Designing a minibinder for a Nocardia DUF4254 domain

The site on this DUF4254 domain-containing protein from Nocardia poses a mixed chemical problem. Its helices present aromatic and small nonpolar side chains beside glutamates and an arginine, with polar loops at the edges. A binder has to cover the greasy surface without leaving those charges stranded. The structures and binding effects described here are plausible estimates from a prediction model, and none has been measured.

Target sequence: MPRCRIADAGTGESKLPGKDLLLAAMRGMPHRSHPVLEAAAELAILHRCRAHSPGSPGDDEIDRQRAELVLAIDRFVLFVTPVPPGGAPLHTETIGTIVDRLAWHCTDAHITHADDEHAHGMAVLLLHKLADAYDELSEEVARGRRRLPSTFRP

Starting binder, 89 residues: MSLEEVEARIREFFRRFGNPESQEEVEELIKKLRDARESGDVTSLILAMFEILHLMAQVVWENGASDEDYEEAKEIFEDMVDLLFGRRS

Here is the predicted structure of the unmutated complex.
């Protein structure tokens, strides 16, 4: 069985962005061009659109686009990161799924709860806890030390 | 670098590693990329870019290409991303 070295694209330096860049992109701040940062910025826009018009007919289209961006992120991660050894621990979520959840939490903290100081503070705390978890996972994935679940399950 | 130059690199990549089916598929993806750019549909633009990368990775895998060919696919993709988004801010 030939194991393709797609994930070890020669240098091993093609890296996933850190949490600070990811969160900045989600807020619409200037960022260096990176495909995950561009996708994250779009996911954040989609979550903000959903939050402003909840239950509208456009929600189905938004959710479809989010699912496509998640898949795209996950395919990119497989392409640019090393193949982990078979014994490496398996994580429960994909990178794309976690980025989508971060984008939701960013909207929740900064748009949905903007006028409620306690809810805002709690949402910001949860956002940063998820961002810390993303940093740890993405670093392990980038080094080939963590396995991710399959992205093709319906 | 211009969009035409990036598209030419993508087409040449698929001439080297693809088959007629994948060459047809990449032409459809290049059209999607151009249509999304002209319409300002950023989500569709990003998705078309990732679809092109996915197809490049697929043909490299299927044809047993070298590590250098994987790096070429990555470089083409990175150049495409820089062209489309590198001067946005």
């Amino acid at each position: 069985m030939p194991r393709c070295r797609i994930a070890d694209a020669g240098t091993g330096e093609s890296k996933l962005p850190g949490k600070d860049l990811l969160l900045a992109a989600m807020r619409g701040m200037p960022h260096r061009s990176h495909p995950v940062l561009e996708a994250a910025a779009e996911l954040a826009i989609l979550h903000r659109c959903r939050a402003h018009s909840p239950g509208s007919p456009g929600d189905d289209e938004i959710d479809r686009q989010r699912a496509e961006l998640v898949l795209a992120i996950d395919r990119f991660v497989l392409f640019v990161t090393p193949v982990p050894p078979g014994g490496a621990p398996l994580h429960t979520e994909t990178i794309g799924t976690i980025v989508d959840r971060l984008a939701w939490h960013c909207t929740d903290a900064h748009i949905t709860h903007a006028d409620d100081e306690h809810a805002h503070g709690m949402a910001v705390l949860l956002l940063h806890k998820l961002a810390d978890a993303y940093d740890e996972l993405s670093e392990e994935v980038a080094r080939g030390r963590r396995r991710l679940p399959s992205t093709f399950r319906p | 670098m211009s969009l035409e130059e990036v598209e030419a690199r993508i087409r040449e990549f698929f001439r080297r590693f693809g088959n007629p089916e994948s060459q047809e598929e990449v032409e459809e993806l290049i059209k999607k990329l151009r249509d999304a750019r002209e319409s300002g549909d950023v989500t569709s633009l990003i998705l078309a870019m990732f679809e092109i990368l996915h197809l490049m990775a697929q043909v490299v895998w299927e044809n047993g290409a070298s590590d250098e060919d994987y790096e070429e696919a990555k470089e083409i993709f990175e150049d495409m991303v820089d062209l489309l988004f590198g001067r946005r801010s």

The starting design engages the target through its third and fourth helices. On helix 3, binder Ile46, Phe50 and Leu53 run from target Glu38 and Glu42, past Pro35 and Ala72, to Phe76 and Phe79. On helix 4, binder Phe77 and Val81 cover target Pro35, while binder Phe85 lies against target Glu38. Every edit is to the binder, and each step is built on and compared with the reference, meaning the best design so far.

Step 1 is Leu53→Asn/Phe85→Leu, and the predicted effect is strongly negative. In the reference, binder Leu53 rests on target Phe76 and Phe79, and binder Phe85 on target Glu38. The variant cannot be placed reliably on the target. A polar amide is probably a poor partner for aromatic rings, but the smaller side chain at 85 may share the blame.

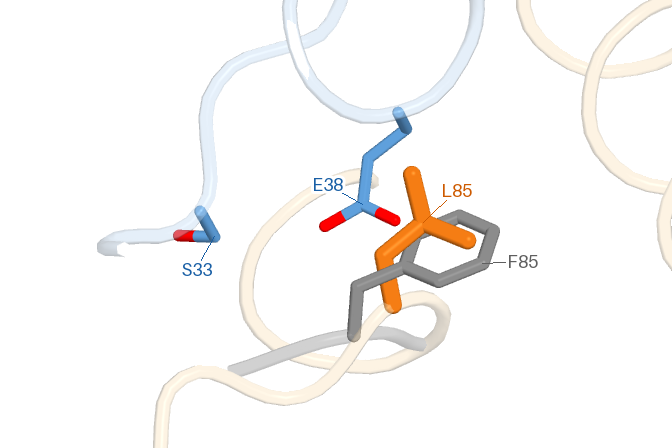
Phe85→Leu near target Ser33 and Glu38, with the variant laid onto the earlier pose; in the close-ups the old side chain is gray, the new one orange and the target's residues blue. Each close-up shows one of several predicted models, with close polar atoms joined by dashes; only those that persist from model to model count as bonds in the text.

Step 2, Phe50→Leu/Leu53→Ile, is expected to hurt badly. Binder Phe50 spans target Pro35, Ala72 and Phe76, next to the patch covered by Leu53, and with both replaced no dependable binding arrangement emerges. The new residues are still hydrophobic, which suggests that size and shape matter at one or both positions.

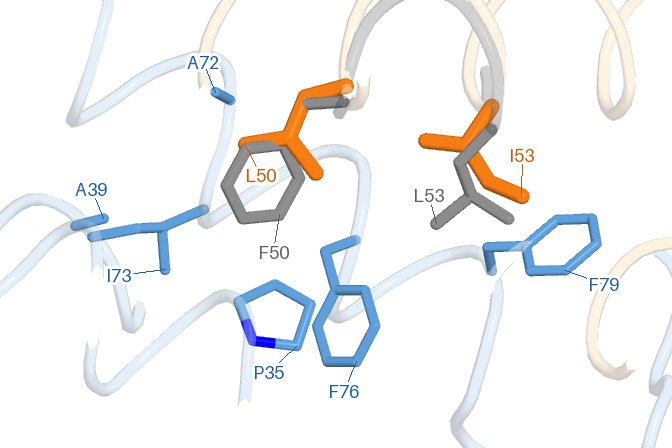
Phe50→Leu/Leu53→Ile beside target Pro35, Ala72, Phe76 and Phe79.

With His54→Phe in step 3, the modelled interface improves. The histidine lies against target Arg75, and the phenylalanine keeps that contact while also reaching Ala72. The binder shifts, bringing its Ile46 onto target Leu69 and its Thr43 closer against target Glu42. A nonpolar ring plausibly suits both the alanine's methyl group and the arginine's long side chain. This variant becomes the reference.

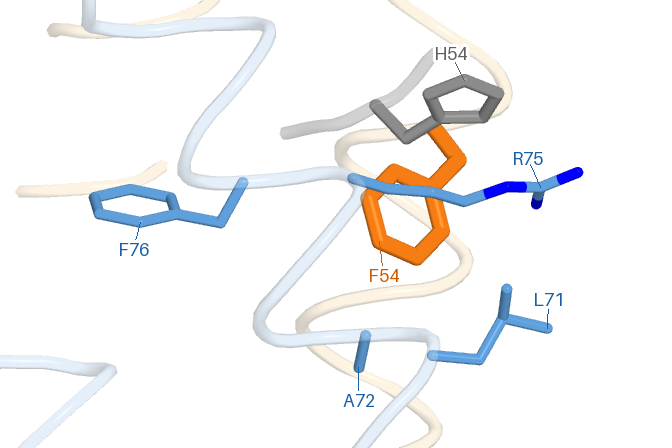
His54→Phe beside target Ala72, Arg75 and Phe76.

Step 4, Leu53→Ala/Asp82→Glu/Phe85→Trp, is predicted to be severely damaging. The original residues touch target Phe76 and Phe79, hydrogen-bond to Ser33 and lean on Glu38, respectively. The variant has no trustworthy pose to inspect. Alanine may leave the target's rings uncovered and tryptophan may crowd its neighbours, but the effects cannot be separated.

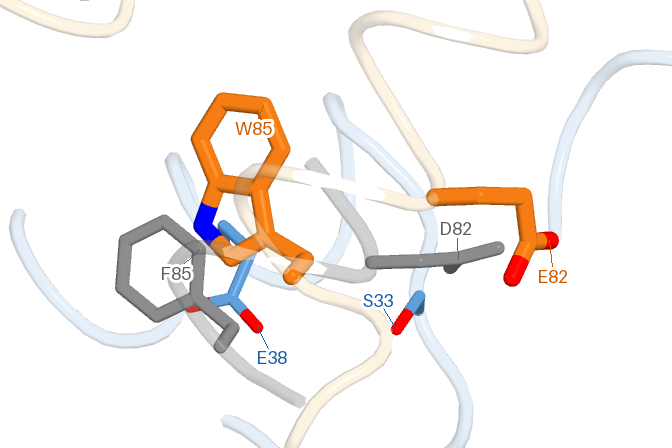
Asp82→Glu/Phe85→Trp near target Ser33 and Glu38.

Ala65→Leu/Arg88→Lys, in step 5, is predicted to be tolerated, with no clear gain. Binder position 65 sits in a loop and makes no lasting target contact in either form. In the binder's tail, Arg88 hydrogen-bonds to the backbone of target His31, whereas lysine rests against Arg32. Target Phe79 gains binder Phe54 as a partner but loses Leu53 and Lys74. These exchanges seem to balance, and the reference stands.

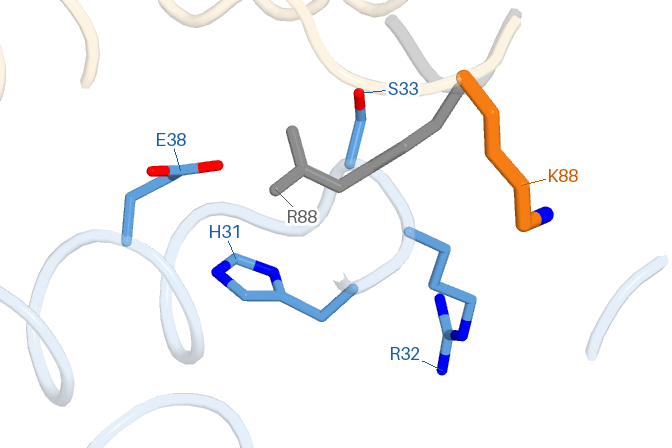
Arg88→Lys near target His31, Arg32 and Ser33.

In step 6, Phe85→Lys, the modelled interface deteriorates. The ring that lay on target Glu38 gives way to a lysine forming salt bridges with Glu38 and Glu42. That looks attractive, but the pose shifts and binder Ile46 loses target Glu38, Ala39 and Leu69. The new charge pairs, along with a few contacts gained elsewhere, apparently do not repay the lost packing.

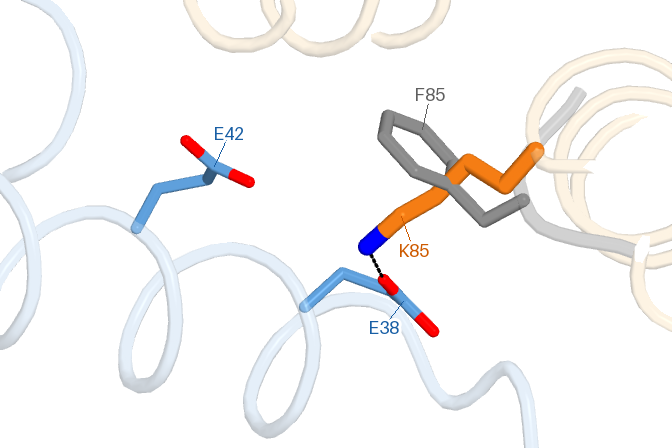
Phe85→Lys with target Glu38 and Glu42, the old binder laid onto the new pose.

Step 7 makes Phe50→Ile/Asp67→Phe, with a strongly negative predicted effect. Binder Asp67 only grazes the target's N-terminal residues, while Phe50 is central, over target Pro35, Ala72 and Phe76. The prediction no longer settles on a convincing complex. Loss of the central ring is the likelier cause, though neither edit is tested alone.

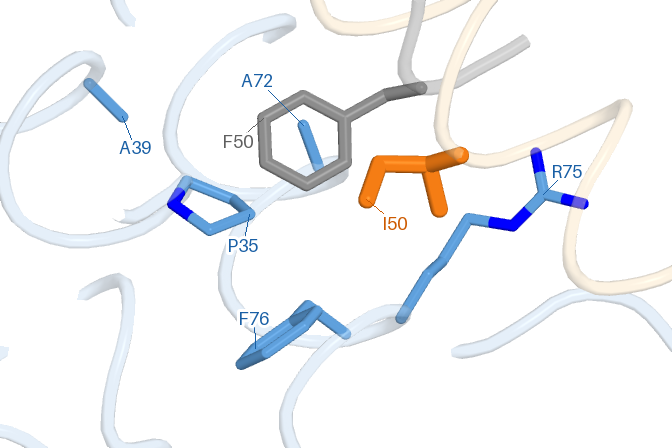
Phe50→Ile among target Pro35, Ala39, Ala72 and Phe76.

Step 8, Val42→Arg/Gln58→Glu/Glu78→Leu, is expected to help. Binder Val42 simply touches target Glu42; arginine keeps that contact and adds salt bridges to both Glu38 and Glu42. Binder positions 58 and 78 previously had no stable partners, but Glu58 now brushes target Pro2 and Leu78 lies on Pro35. Compared with step 6, positive charge reaches the same glutamates without sacrificing the ring at 85. That is a plausible source of the gain, although the credit belongs to the set. All three edits enter the reference.

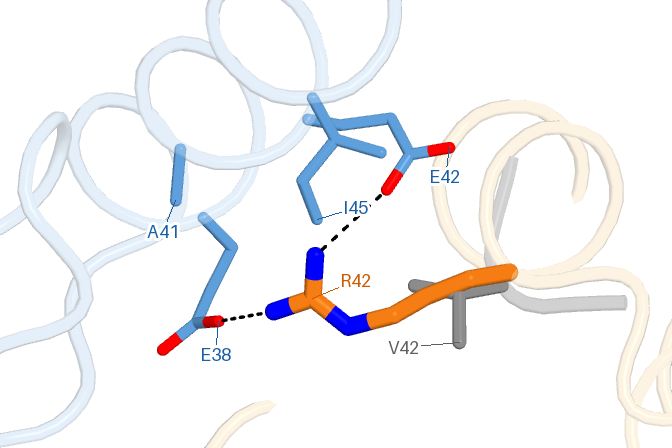
Val42→Arg beside target Glu38 and Glu42.

For step 9, Arg42→Gln/Phe50→Leu/Glu71→Lys, the modelled interface deteriorates sharply. The edits remove the charge that pairs with target Glu38 and Glu42, shrink the central ring, and reverse a charge next to target Ile6. No reliable placement remains. Phe50 is again replaced in a variant that loses its pose, but the loss of Arg42 could also contribute.

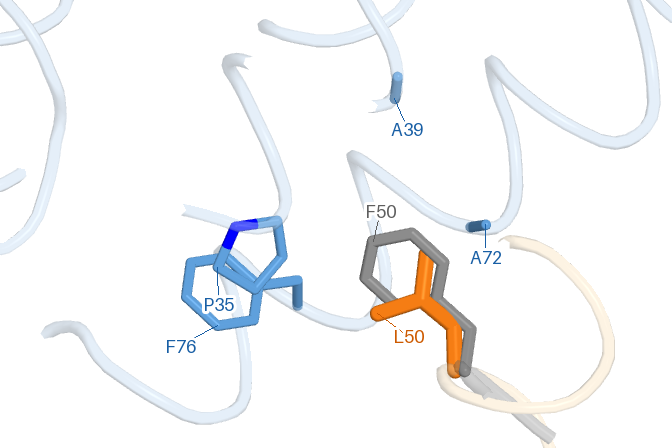
Phe50→Leu facing target Pro35, Ala39, Ala72 and Phe76.

Step 10, Leu53→Tyr/Lys74→Phe, is predicted to be advantageous. Binder Tyr53 keeps the leucine's partners, target Phe76 and Phe79. On helix 4, Lys74 touched target Phe79, whereas Phe74 lies against Lys15 and Phe76. Nearby, binder Phe50 gains target Ala39 and binder Phe54 gains target Phe79. The added rings probably enclose the target's aromatic patch more fully, though their separate shares are unknown. Both edits carry forward into the reference.

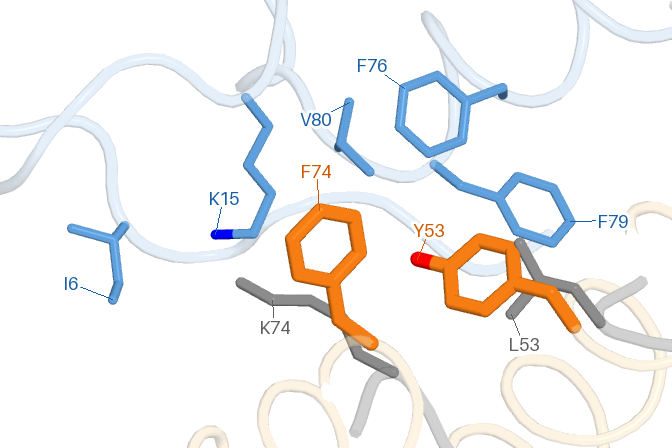
Leu53→Tyr/Lys74→Phe around target Lys15, Phe76 and Phe79.

Step 11, Thr43→Ile/Trp61→Gln/Asp67→Gln, has an essentially neutral predicted effect. Isoleucine gives up the threonine's hydrogen bonds to target Glu42, but keeps its packing partners and adds target Leu46. Binder position 61 leaves target Pro2 and only skims Phe79, while position 67 loses a faint contact with target Arg5. Extra nonpolar contact may offset the losses, which include binder Arg42's salt bridge to target Glu38. The edits are not kept.

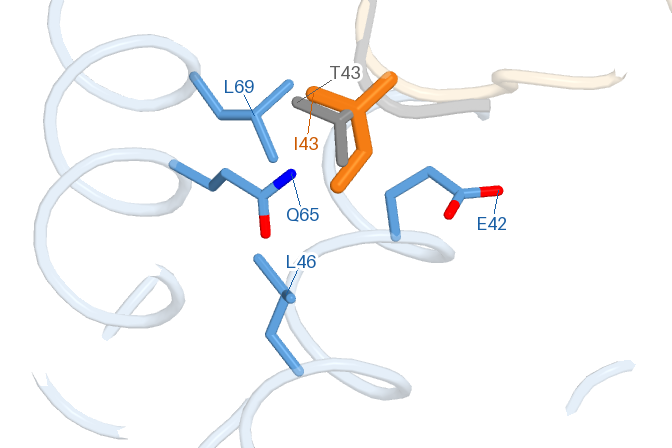
Thr43→Ile beside target Glu42, Leu46, Gln65 and Leu69.

Asp82→Glu, in step 12, is expected to make little difference. Either acid touches and hydrogen-bonds to target Ser33, although with the longer one binder Arg87 loses its contacts with the target's His31–Ser33 loop. The reference is unchanged. This tolerance suggests that the trouble in step 4 came mainly from position 53 or 85.

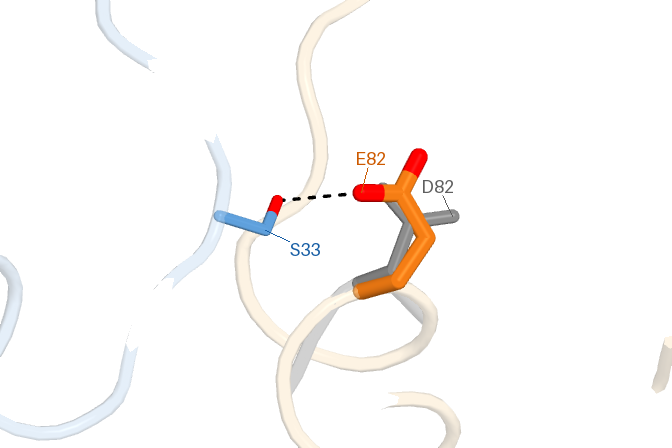
Asp82→Glu next to target Ser33.

Step 13, Glu58→Val, is predicted to be tolerated. In the current reference, binder Glu58 touches target Pro2 and forms a salt bridge with Arg75. Valine retains only the proline contact, so this charge pair appears dispensable. With nothing gained, glutamate stays.

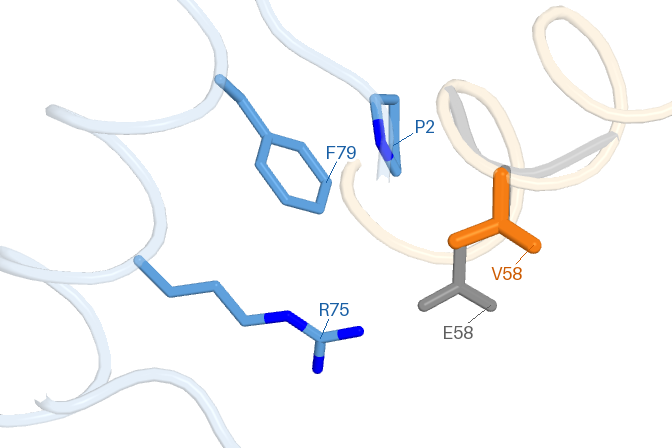
Glu58→Val near target Pro2, Arg75 and Phe79.

Step 14, Ala57→Leu/Phe85→Leu, is expected to hurt. Leucine at 57 reaches target Phe79, as alanine already does, while leucine at 85 scarcely meets target Glu38. Despite some new contacts along helix 4, binder Ile46 loses target Glu38 and Ala39, and binder Arg42 loses its bridge to target Glu38. The resemblance to step 6 points toward the missing Phe85 ring, though added bulk at 57 could also disturb the fit.

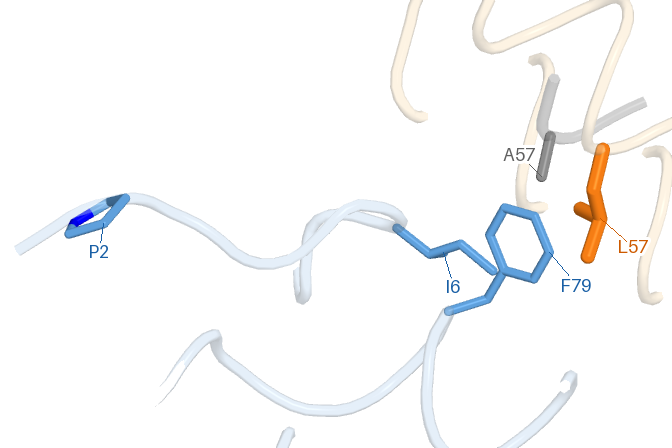
Ala57→Leu near target Pro2, Ile6 and Phe79.

With Thr43→Phe in step 15, the modelled interface is about as good as before. The ring forfeits the hydrogen bonds to target Glu42 and rests on Glu42, Gln65, Glu68 and Leu69, while binder Ile46 and Leu47 lose target Leu69. It seems to redistribute packing more than add to it, and the reference keeps threonine.

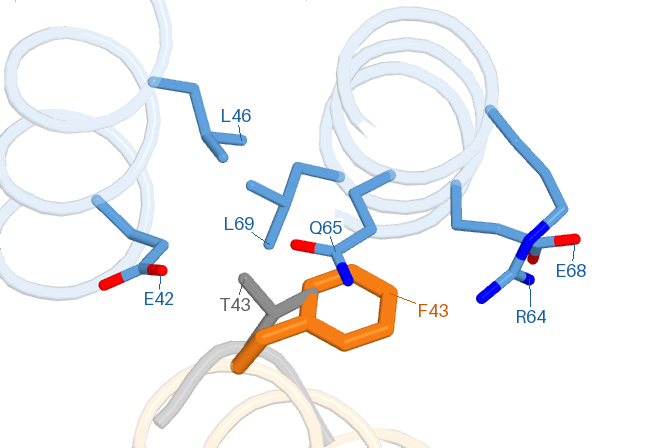
Thr43→Phe against target Glu42, Gln65, Glu68 and Leu69.

Step 16, Glu71→Arg, has no appreciable predicted effect. Binder Glu71 forms a salt bridge with target Lys15, whereas arginine makes only glancing contact with target Ile6, Ala7 and Asp8. That a charge reversal passes so quietly suggests this peripheral pair contributes little. The edit is set aside.

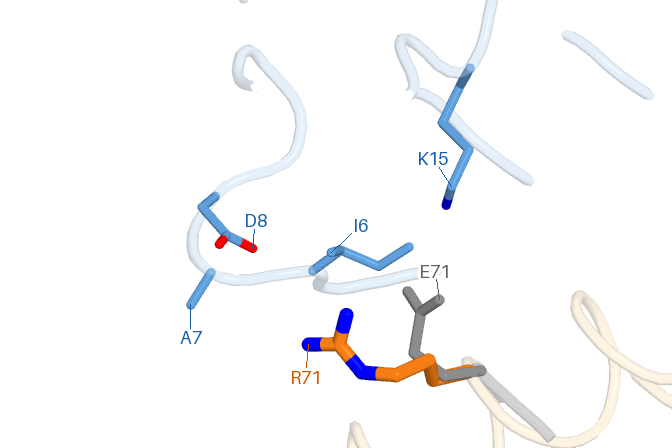
Glu71→Arg near target Ile6, Ala7, Asp8 and Lys15.

For Leu47→Glu/Trp61→Asn/Leu78→Met in step 17, the predicted effect is negative. Binder Leu47 covers target Glu68 and Leu69, but glutamate keeps only Glu68, placing like charges together. Asn61 has a weaker hold on target Pro2 than tryptophan had, while Met78 makes closer contact with target His34 and Pro35 than leucine did. Position 47 is the natural suspect, especially as Trp61 is replaced without net harm in step 11, but it is not isolated.

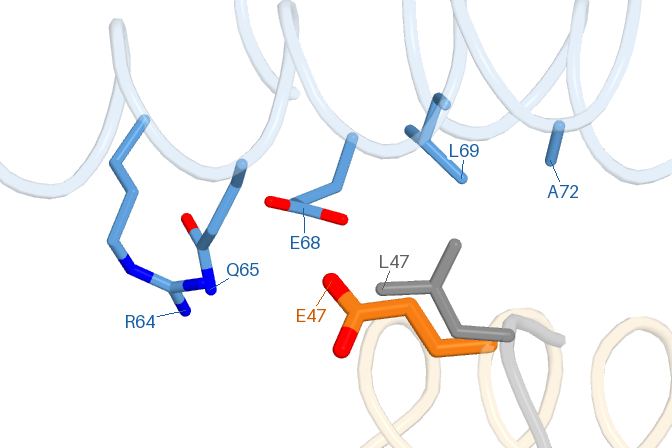
Leu47→Glu facing target Gln65, Glu68 and Leu69.

The best design overall is the reference from step 10, carrying Val42→Arg/Leu53→Tyr/His54→Phe/Gln58→Glu/Lys74→Phe/Glu78→Leu. Its predicted binding is far better than that of the starting design, and its interface is modelled with confidence.

Final binder sequence: MSLEEVEARIREFFRRFGNPESQEEVEELIKKLRDARESGDRTSLILAMFEIYFLMAEVVWENGASDEDYEEAFEIFLDMVDLLFGRRS

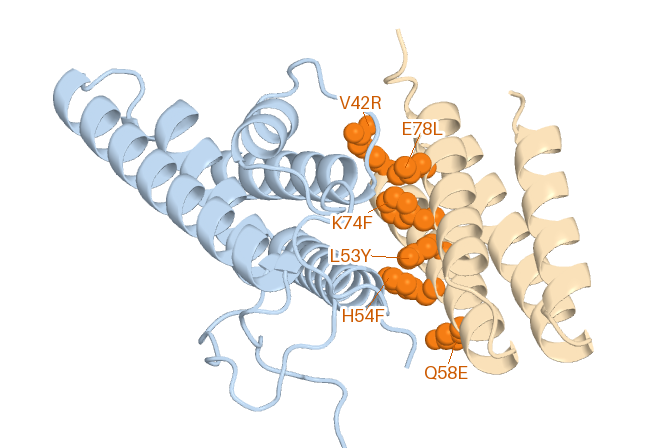
The whole final complex, with the target pale blue, the binder pale orange and the side chains that differ from the start as orange spheres.

For this target, the predictions favor an aromatic core over target Pro35, Ala72, Arg75, Phe76 and Phe79. The binder supplies it through Phe50, Tyr53, Phe54 and Phe74, supported by the untested Phe77 and Val81. Phe54 is the only gain shown by a single edit. Every variant that replaces Phe50, or puts Asn, Ile or Ala at 53, loses its pose, though always alongside other edits.

Around target Glu38, Glu42 and Leu69, the predictions favor nonpolar packing from binder Ile46, Leu47 and Phe85, with positive charge supplied by Arg42. They argue against trading Phe85 for a salt bridge and, less firmly, against an acid at 47 or extra bulk at 57. Binder positions 43, 58, 71, 82 and 88 accept alternatives with little predicted change, so their hydrogen bonds and charge pairs appear less worth protecting than the packing at the centre.